Interviewer: The target is a tetratricopeptide TPR_2 repeat protein from Hyphomicrobiales: MSDPKEAIKLRVTDDLINFGEVPPEVNEILQRGVALYRHDSEGADKAFREALMLDPEALPTYLCLYKIHTYQGNLDEALAIATAGLMEAARQAGLDPDWRVWKTDQISSDVNSAGHFALYTLKALAFIHLRRDENAISRTYLAKIDELGAMEKVGGSVIAALAAGVD

The starting design is an 89-residue minibinder: DDDDERRERGIKILRKIFKQSGVEEDEDEFEFLLETFFPKSSYKEILNFLMELYEVLDFDDDPNDNFFDPDERRERARKFFEEFVRSKK

A model of the two together, with the target as the first chain:
């Protein structure tokens, strides 16, 4: 009975999540937060916030934080974190702070790039706004993702289908 | 009038969620459960359930996110559906 669980854990890297290129010290804290999340969401939040204090430029930390707050229904906090993450990703990618003016040719297709993280965070913001019953705002994010050709890349079609159902 | 269209839309959303989450092998089982709930639930309640299910399974939507393996995701979906069924009785 324990062997299949051990085999599954061994098929995942020694790290539970591949956060790409983050400093090793930040990665260790993030991996601890991921492991804690499975049974201690409060501990996970604390760990991710420690990582954020240590390195506010590590984009995966924002993702970890806004995901756990979205799941907990802390939608104001999720929105604040995702917004901050989007701003930092835009800064790193050399994008205008106003995402409404972004163009497809300005954004890298590399899944490890700040540009990709920015696109993924637009999708997260669309969902967070949908959860907040802010359908018009959610649609503006979805429309931009579509304009940038990124709907499939970030999995936005599920959110688009949900948003259409609310109408 | 529009109940068949709403049911069909709900099923399509469920399929999209499972395709992104890697749970599609059990799709028929969960579609059956959702169809059982439609006459007992408002469409708004069904959509809210689907949003919550998406949240539970969204960790697989991140190319660098691997929080749960497929068996764990299936069990989370099953538990979530069971809780929803319980709330309707």
């Amino acid at each position: 009975m324990s062997d299949p669980k051990e085999a599954i854990k061994l098929r995942v890297t020694d790290d539970l999540i591949n956060f790409g290129e983050v400093p090793p010290e930040v990665n260790e804290i993030l991996q601890r937060g991921v492991a804690l999340y499975r049974h201690d969401s409060e501990g996970a939040d604390k760990a991710f916030r420690e990582a954020l204090m240590l390195d506010p430029e590590a984009l995966p930390t924002y993702l970890c934080l806004y995901k756990i707050h979205t799941y907990q229904g802390n939608l104001d906090e999720a929105l604040a974190i995702a917004t901050a993450g989007l701003m930092e990703a835009a800064r790193q990618a050399g994008l205008d702070p106003d995402w409404r003016v972004w163009k497809t040719d300005q954004i890298s297709s590399d899944v490890n790039s700040a540009g990709h993280f920015a696109l993924y965070t637009l999708k997260a913001l669309a969902f967070i706004h949908l959860r907040r019953d802010e359908n018009a705002i959610s649609r503006t994010y979805l429309a931009k993702i579509d304009e940038l050709g990124a709907m499939e890349k970030v999995g936005g079609s599920v959110i688009a289908a949900l948003a259409a159902g609310v109408d | 009038d529009d109940d068949d269209e709403r049911r069909e839309r709900g099923i399509k959303i469920l399929r999209k969620i499972f395709k992104q989450s890697g749970v599609e092998e059990d799709e028929d089982e969960f579609e059956f459960l959702l169809e059982t709930f439609f006459p007992k639930s408002s469409y708004k309640e069904i959509l809210n359930f689907l949003m919550e299910l998406y949240e539970v399974l969204d960790f697989d939507d991140d190319p660098n996110d691997n929080f749960f393996d497929p068996d764990e995701r299936r069990e989370r979906a099953r538990k979530f559906f069971e809780e929803f069924v319980r709330s309707k009785k």

How does it sit?

Designer: Its first helix lies against target V158, A161 and L162. Its third sets M51 and Y54 on a hydrophobic patch, with salt bridges to target K123 and R131 nearby, and the following loop reaches toward target I17 and Y37. All structures and binding effects here come from computation, not measurement.

Interviewer: What comes of I to R at position 17 with E to W at position 55?

Designer: The pair is expected to hurt badly, so the starting design stays. Binder I17 touched target V158, while binder E55 lay against target Y71 and formed a salt bridge with R131. The mutant has no reliable placement. Putting charge on a hydrophobic spot or losing the salt bridge could be responsible.

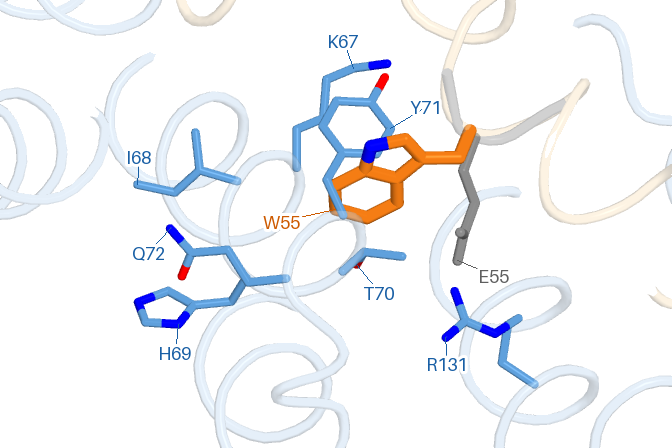
E to W at position 55, overlaid on the earlier pose, with the old side chain gray, the new orange and target residues, including Y71 and R131, blue. The close-ups each come from a single predicted structure, whose polar contacts are dashed; the text counts only contacts that most of the models share.

Interviewer: And Y to F at position 54 with N to H at position 64?

Designer: That comes out far behind in the prediction. Binder Y54 hydrogen-bonded to target K123, whereas binder N64 only grazed the surface. Phenylalanine lacks the hydroxyl for that bond, a plausible cause, but the mutant's pose is uncertain and neither mutation is isolated.

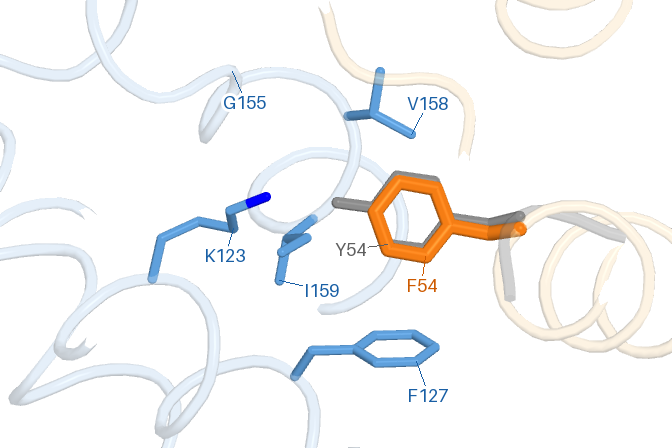
Y to F at position 54, with target K123, F127 and V158.

Interviewer: What about M to I at position 51 with N to P at position 66?

Designer: This is predicted to be very harmful, leaving no trustworthy pose. Binder M51 rested on target L130 and L162, and binder N66 brushed target L16 and I17. A branched side chain may fit poorly where flexible methionine sat, or proline may distort the loop.

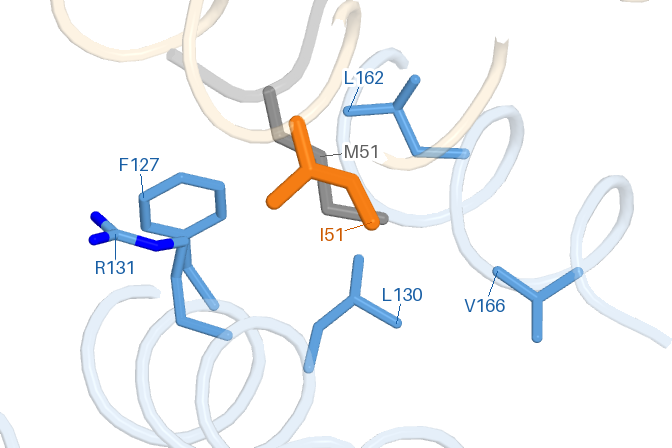
M to I at position 51, with target F127, L130 and L162.

Interviewer: How does K to L at position 16 fare?

Designer: It is expected to help, and becomes the running best. The lysine lay against target A161, while the leucine only skims target S157, V158 and A161. Those contacts hardly explain the gain, though an uncharged, helix-favoring residue may suit this largely nonpolar edge.

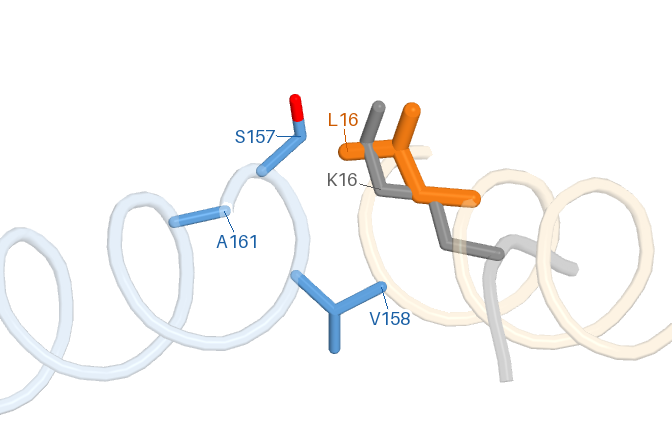
K to L at position 16, with target S157, V158 and A161.

Interviewer: Then I to M at position 13 with I to V at position 17?

Designer: That mutant is expected to be a much weaker binder. Binder I13 met target A161 and L162, and binder I17 met target V158. The replacements cannot be placed with confidence, so I can only infer that side-chain shape matters along this helix.

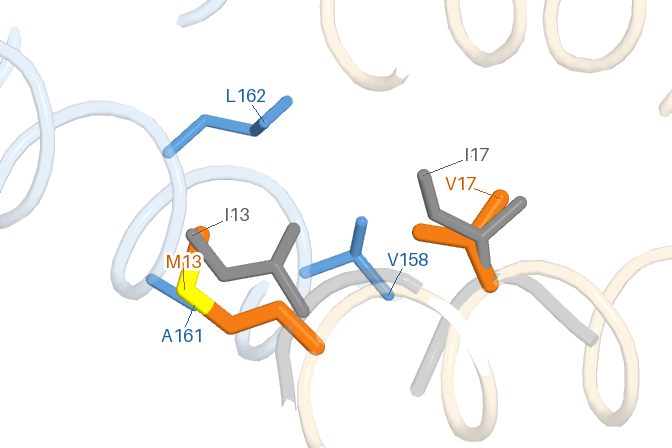
I to M at position 13 and I to V at position 17, with target V158, A161 and L162.

Interviewer: And P to K at position 63 with E to H at position 72?

Designer: Together they are expected to hurt. The proline sat against target L63 and Y120, but lysine finds no lasting contact, and position 72 has none before or after. The pose shifts, and binder F59 loses its packing against target Y37 and I68. Proline's rigidity may have held the loop in place.

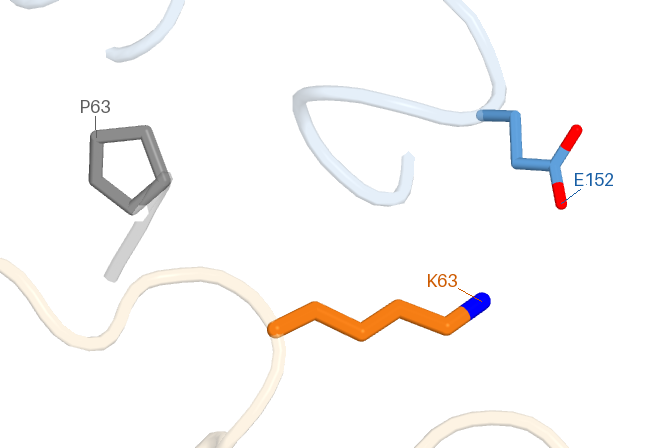
P to K at position 63, with the old binder overlaid on the new pose and target E152 drawn.

Interviewer: What happens with D to W at position 62 and N to Y at position 64?

Designer: They come out ahead in the prediction, and both carry forward. By this stage binder D62 had no stable contact. In a shifted pose, tryptophan nestles among target I17, F19, Y37, L63, C64 and K67, hydrogen-bonding to Y37. The new tyrosine trades asparagine's hydrogen bond to target N112 for packing against target I17, F19 and P60. Large rings probably cover this hydrophobic surface better, though the credit cannot be divided.

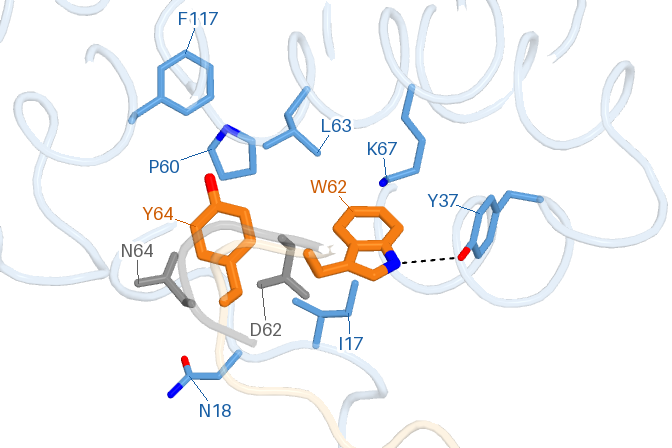
D to W at position 62 and N to Y at position 64, with target I17, Y37, P60 and L63.

Interviewer: How about G to D at position 22 with F to E at position 59?

Designer: The combination is predicted to be harmful. Position 22 stays off the interface. At 59, glutamate still touches target Y37 and Y71 but loses phenylalanine's packing against target R38, K67 and I68, and the backbone hydrogen bond to Y37. Despite its positive charges, this site seems to prefer a ring.

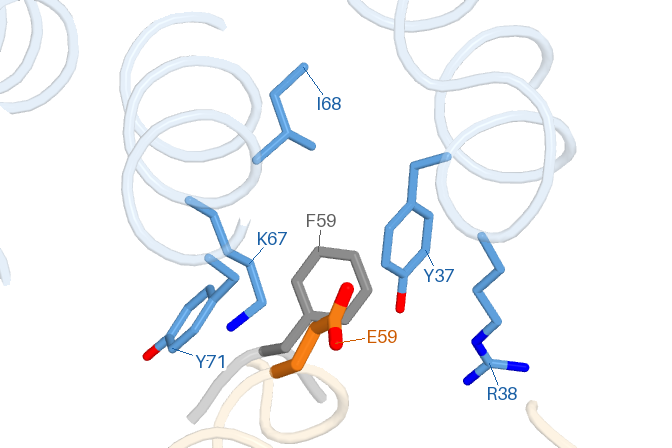
F to E at position 59, with target Y37, R38, K67, I68 and Y71.

Interviewer: And L to I at position 47?

Designer: It is predicted to be harmless but no help, so leucine stays. Leucine touched target G165 and V166, and isoleucine keeps only G165. The spot apparently tolerates a similar hydrophobic shape.

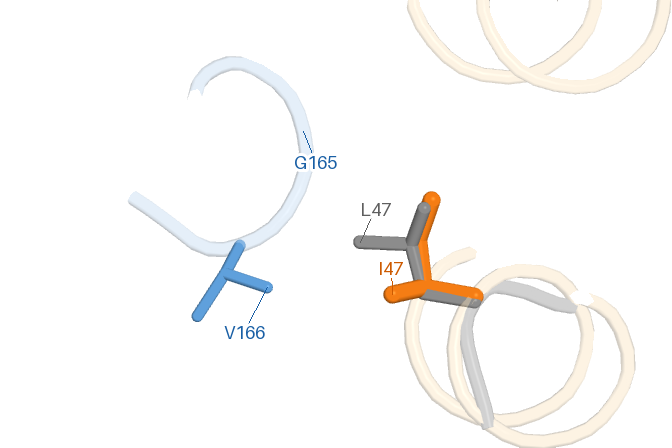
L to I at position 47, with target G165 and V166.

Interviewer: What of E to F at position 29 with D to S at position 58?

Designer: This mutant is expected to be a stronger binder and takes over as the running best. Position 29 has no regular partner on the target either way. Binder D58 had a salt bridge to target K123, a backbone hydrogen bond to K67 and packing against F127, while serine merely grazes K67. Elsewhere, binder R9 gains contact with target A164 and G165. The local losses do not explain the improvement.

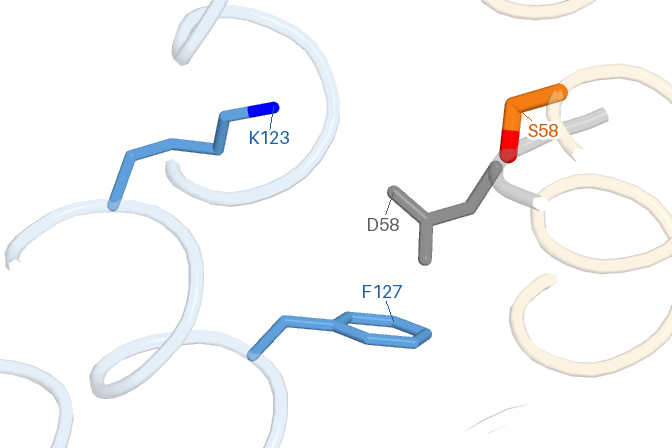
D to S at position 58, with target K123 and F127.

Interviewer: Then R to Q at position 9 with F to H at position 84?

Designer: It comes out behind in the prediction. Binder R9 hydrogen-bonded to the backbone of target A164 and leaned on G165, which the shorter glutamine scarcely reaches. Position 84 is off the interface, but histidine there might unsettle the binder's own fold.

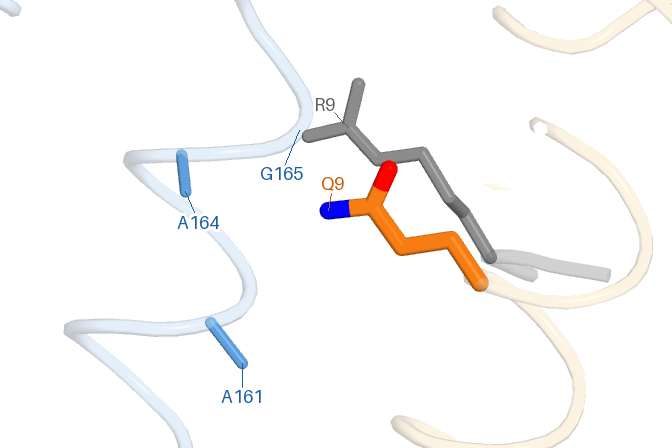
R to Q at position 9, with target A161, A164 and G165.

Interviewer: And F to R at position 67 with R to K at position 73?

Designer: These are predicted to be helpful, and both are kept. Arginine at 67 preserves the backbone pairing with target L16 and exchanges phenylalanine's packing there for a hydrogen bond to the backbone of target T13. A long hydrogen-bond donor may suit this target loop. Position 73 holds no contact before or after, though it could still contribute, and binder R9 loses its grip on the target.

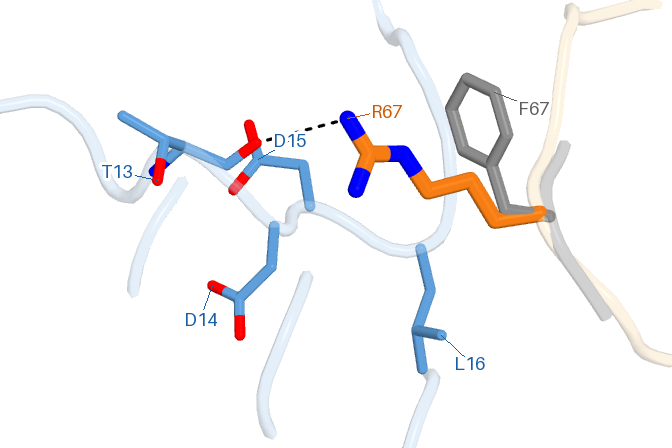
F to R at position 67, with target T13, D14, D15 and L16.

Interviewer: What does N to V at position 66 do?

Designer: It comes out about level in the prediction and is not kept. Both side chains rest against target I17, which suggests that asparagine's amide is dispensable.

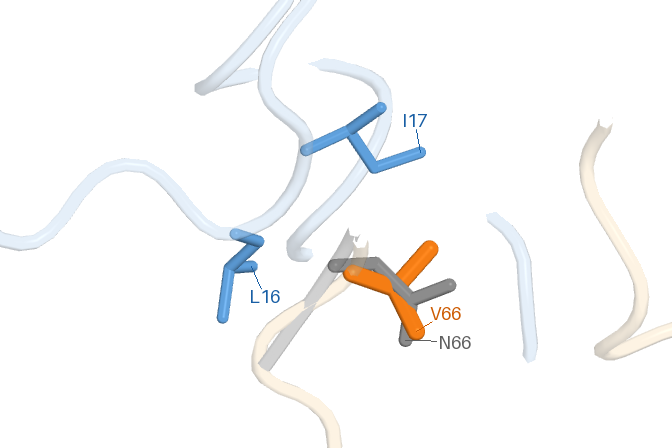
N to V at position 66, with target L16 and I17.

Interviewer: And P to L at position 63?

Designer: That is expected to hurt greatly. Leucine leaves the proline's place on target L63 and Y120 for target V34 and Y37, and binder I17, Q20 and F59 lose contacts too. Lysine also left that place, so proline's shape and backbone constraint probably matter more than hydrophobicity alone.

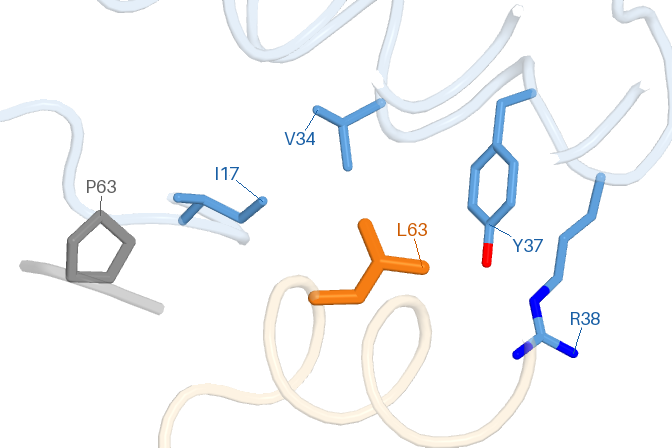
P to L at position 63, with the old binder overlaid on the new pose near target V34 and Y37.

Interviewer: How about F to E at position 68?

Designer: The mutant falls far behind the running best in the prediction. Binder F68 was tucked against target L16, I17, V34, Y37 and R38, and glutamate holds on to none of them. The salt bridge from binder E72 to target R38 goes as well. A carboxylate is presumably a poor substitute for a ring on this mostly nonpolar patch.

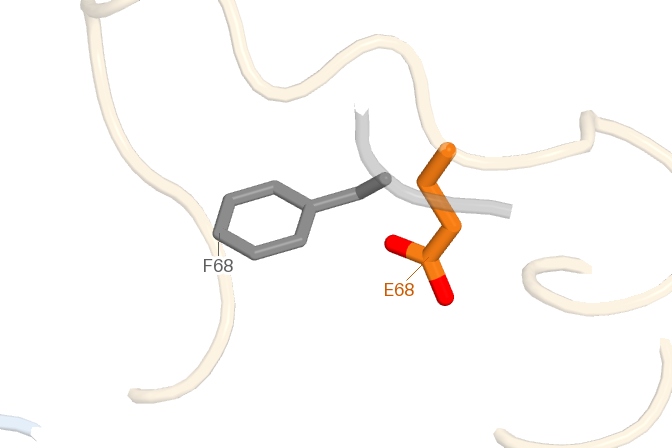
F to E at position 68, with the old binder overlaid on the new pose and no target residue near enough to draw.

Interviewer: What about L to I at position 47 again, on the present running best?

Designer: Once more it is predicted to be harmless, without benefit, and leucine remains. The contact simply moves from target V166 to G165.

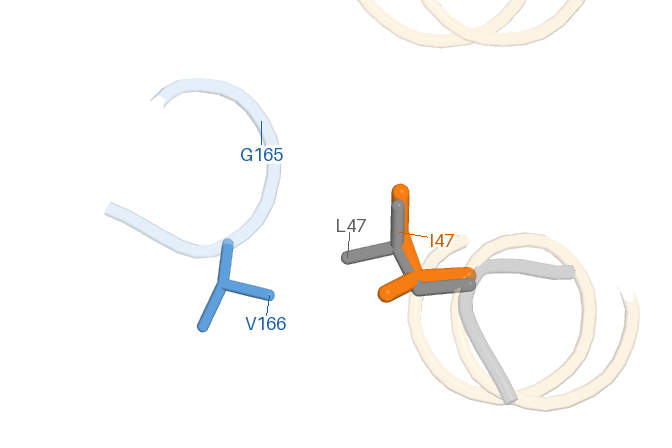
L to I at position 47, beside target G165 and V166.

Interviewer: And I to L at position 17 with F to M at position 68?

Designer: This is expected to be a far weaker binder. Leucine keeps isoleucine's contact with target V158, although binder Q20 loses its hydrogen bonds to target G155 and S157. Methionine only brushes target L16 and I17, giving up most of the ring's packing. That echoes the glutamate at 68, but the mutation at 17 may share the blame.

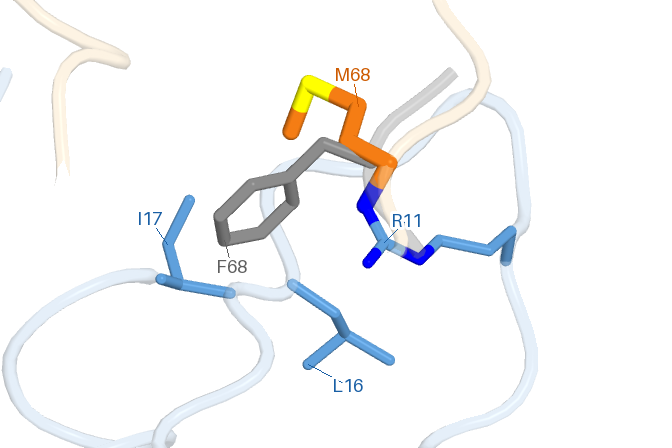
F to M at position 68, with the old binder overlaid on the new pose near target R11, L16 and I17.

Interviewer: Which design is best overall?

Designer: The one carrying binder L16, F29, S58, W62, Y64, R67 and K73. It comes out far ahead of the start in the prediction, with a confidently modelled interface: DDDDERRERGIKILRLIFKQSGVEEDEDFFEFLLETFFPKSSYKEILNFLMELYEVLSFDDWPYDNRFDPDEKRERARKFFEEFVRSKK

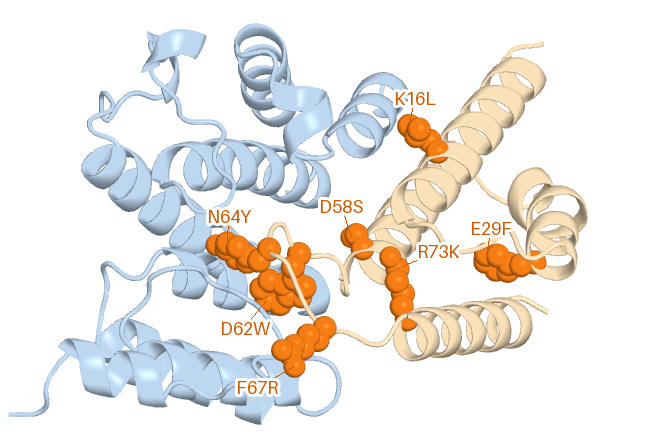
The final complex, with the target pale blue, the binder pale orange and side chains that differ from the start as orange spheres.

Interviewer: So what does this target want from a binder?

Designer: The predictions favor aromatic rings at binder positions 59, 62, 64 and 68, covering the surface around target I17, Y37 and L63, with proline at binder position 63. Backbone hydrogen bonds tie that loop to target L16 and N18, and arginine fits at binder position 67.

Along the helices, they favor keeping hydrophobic binder I13, I17, M51 and Y54 against the patch around target F127, V158 and L162. Binder Q20 supplies hydrogen bonds, and binder E55 pairs with target R131. The evidence for the helical patch comes from paired mutations, so individual preferences are less certain. Binder position 47 tolerates isoleucine and 66 tolerates valine, while 58 need not be acidic.

They argue against replacing that proline or putting glutamate in place of binder F59 or F68, even with positive target residues close by.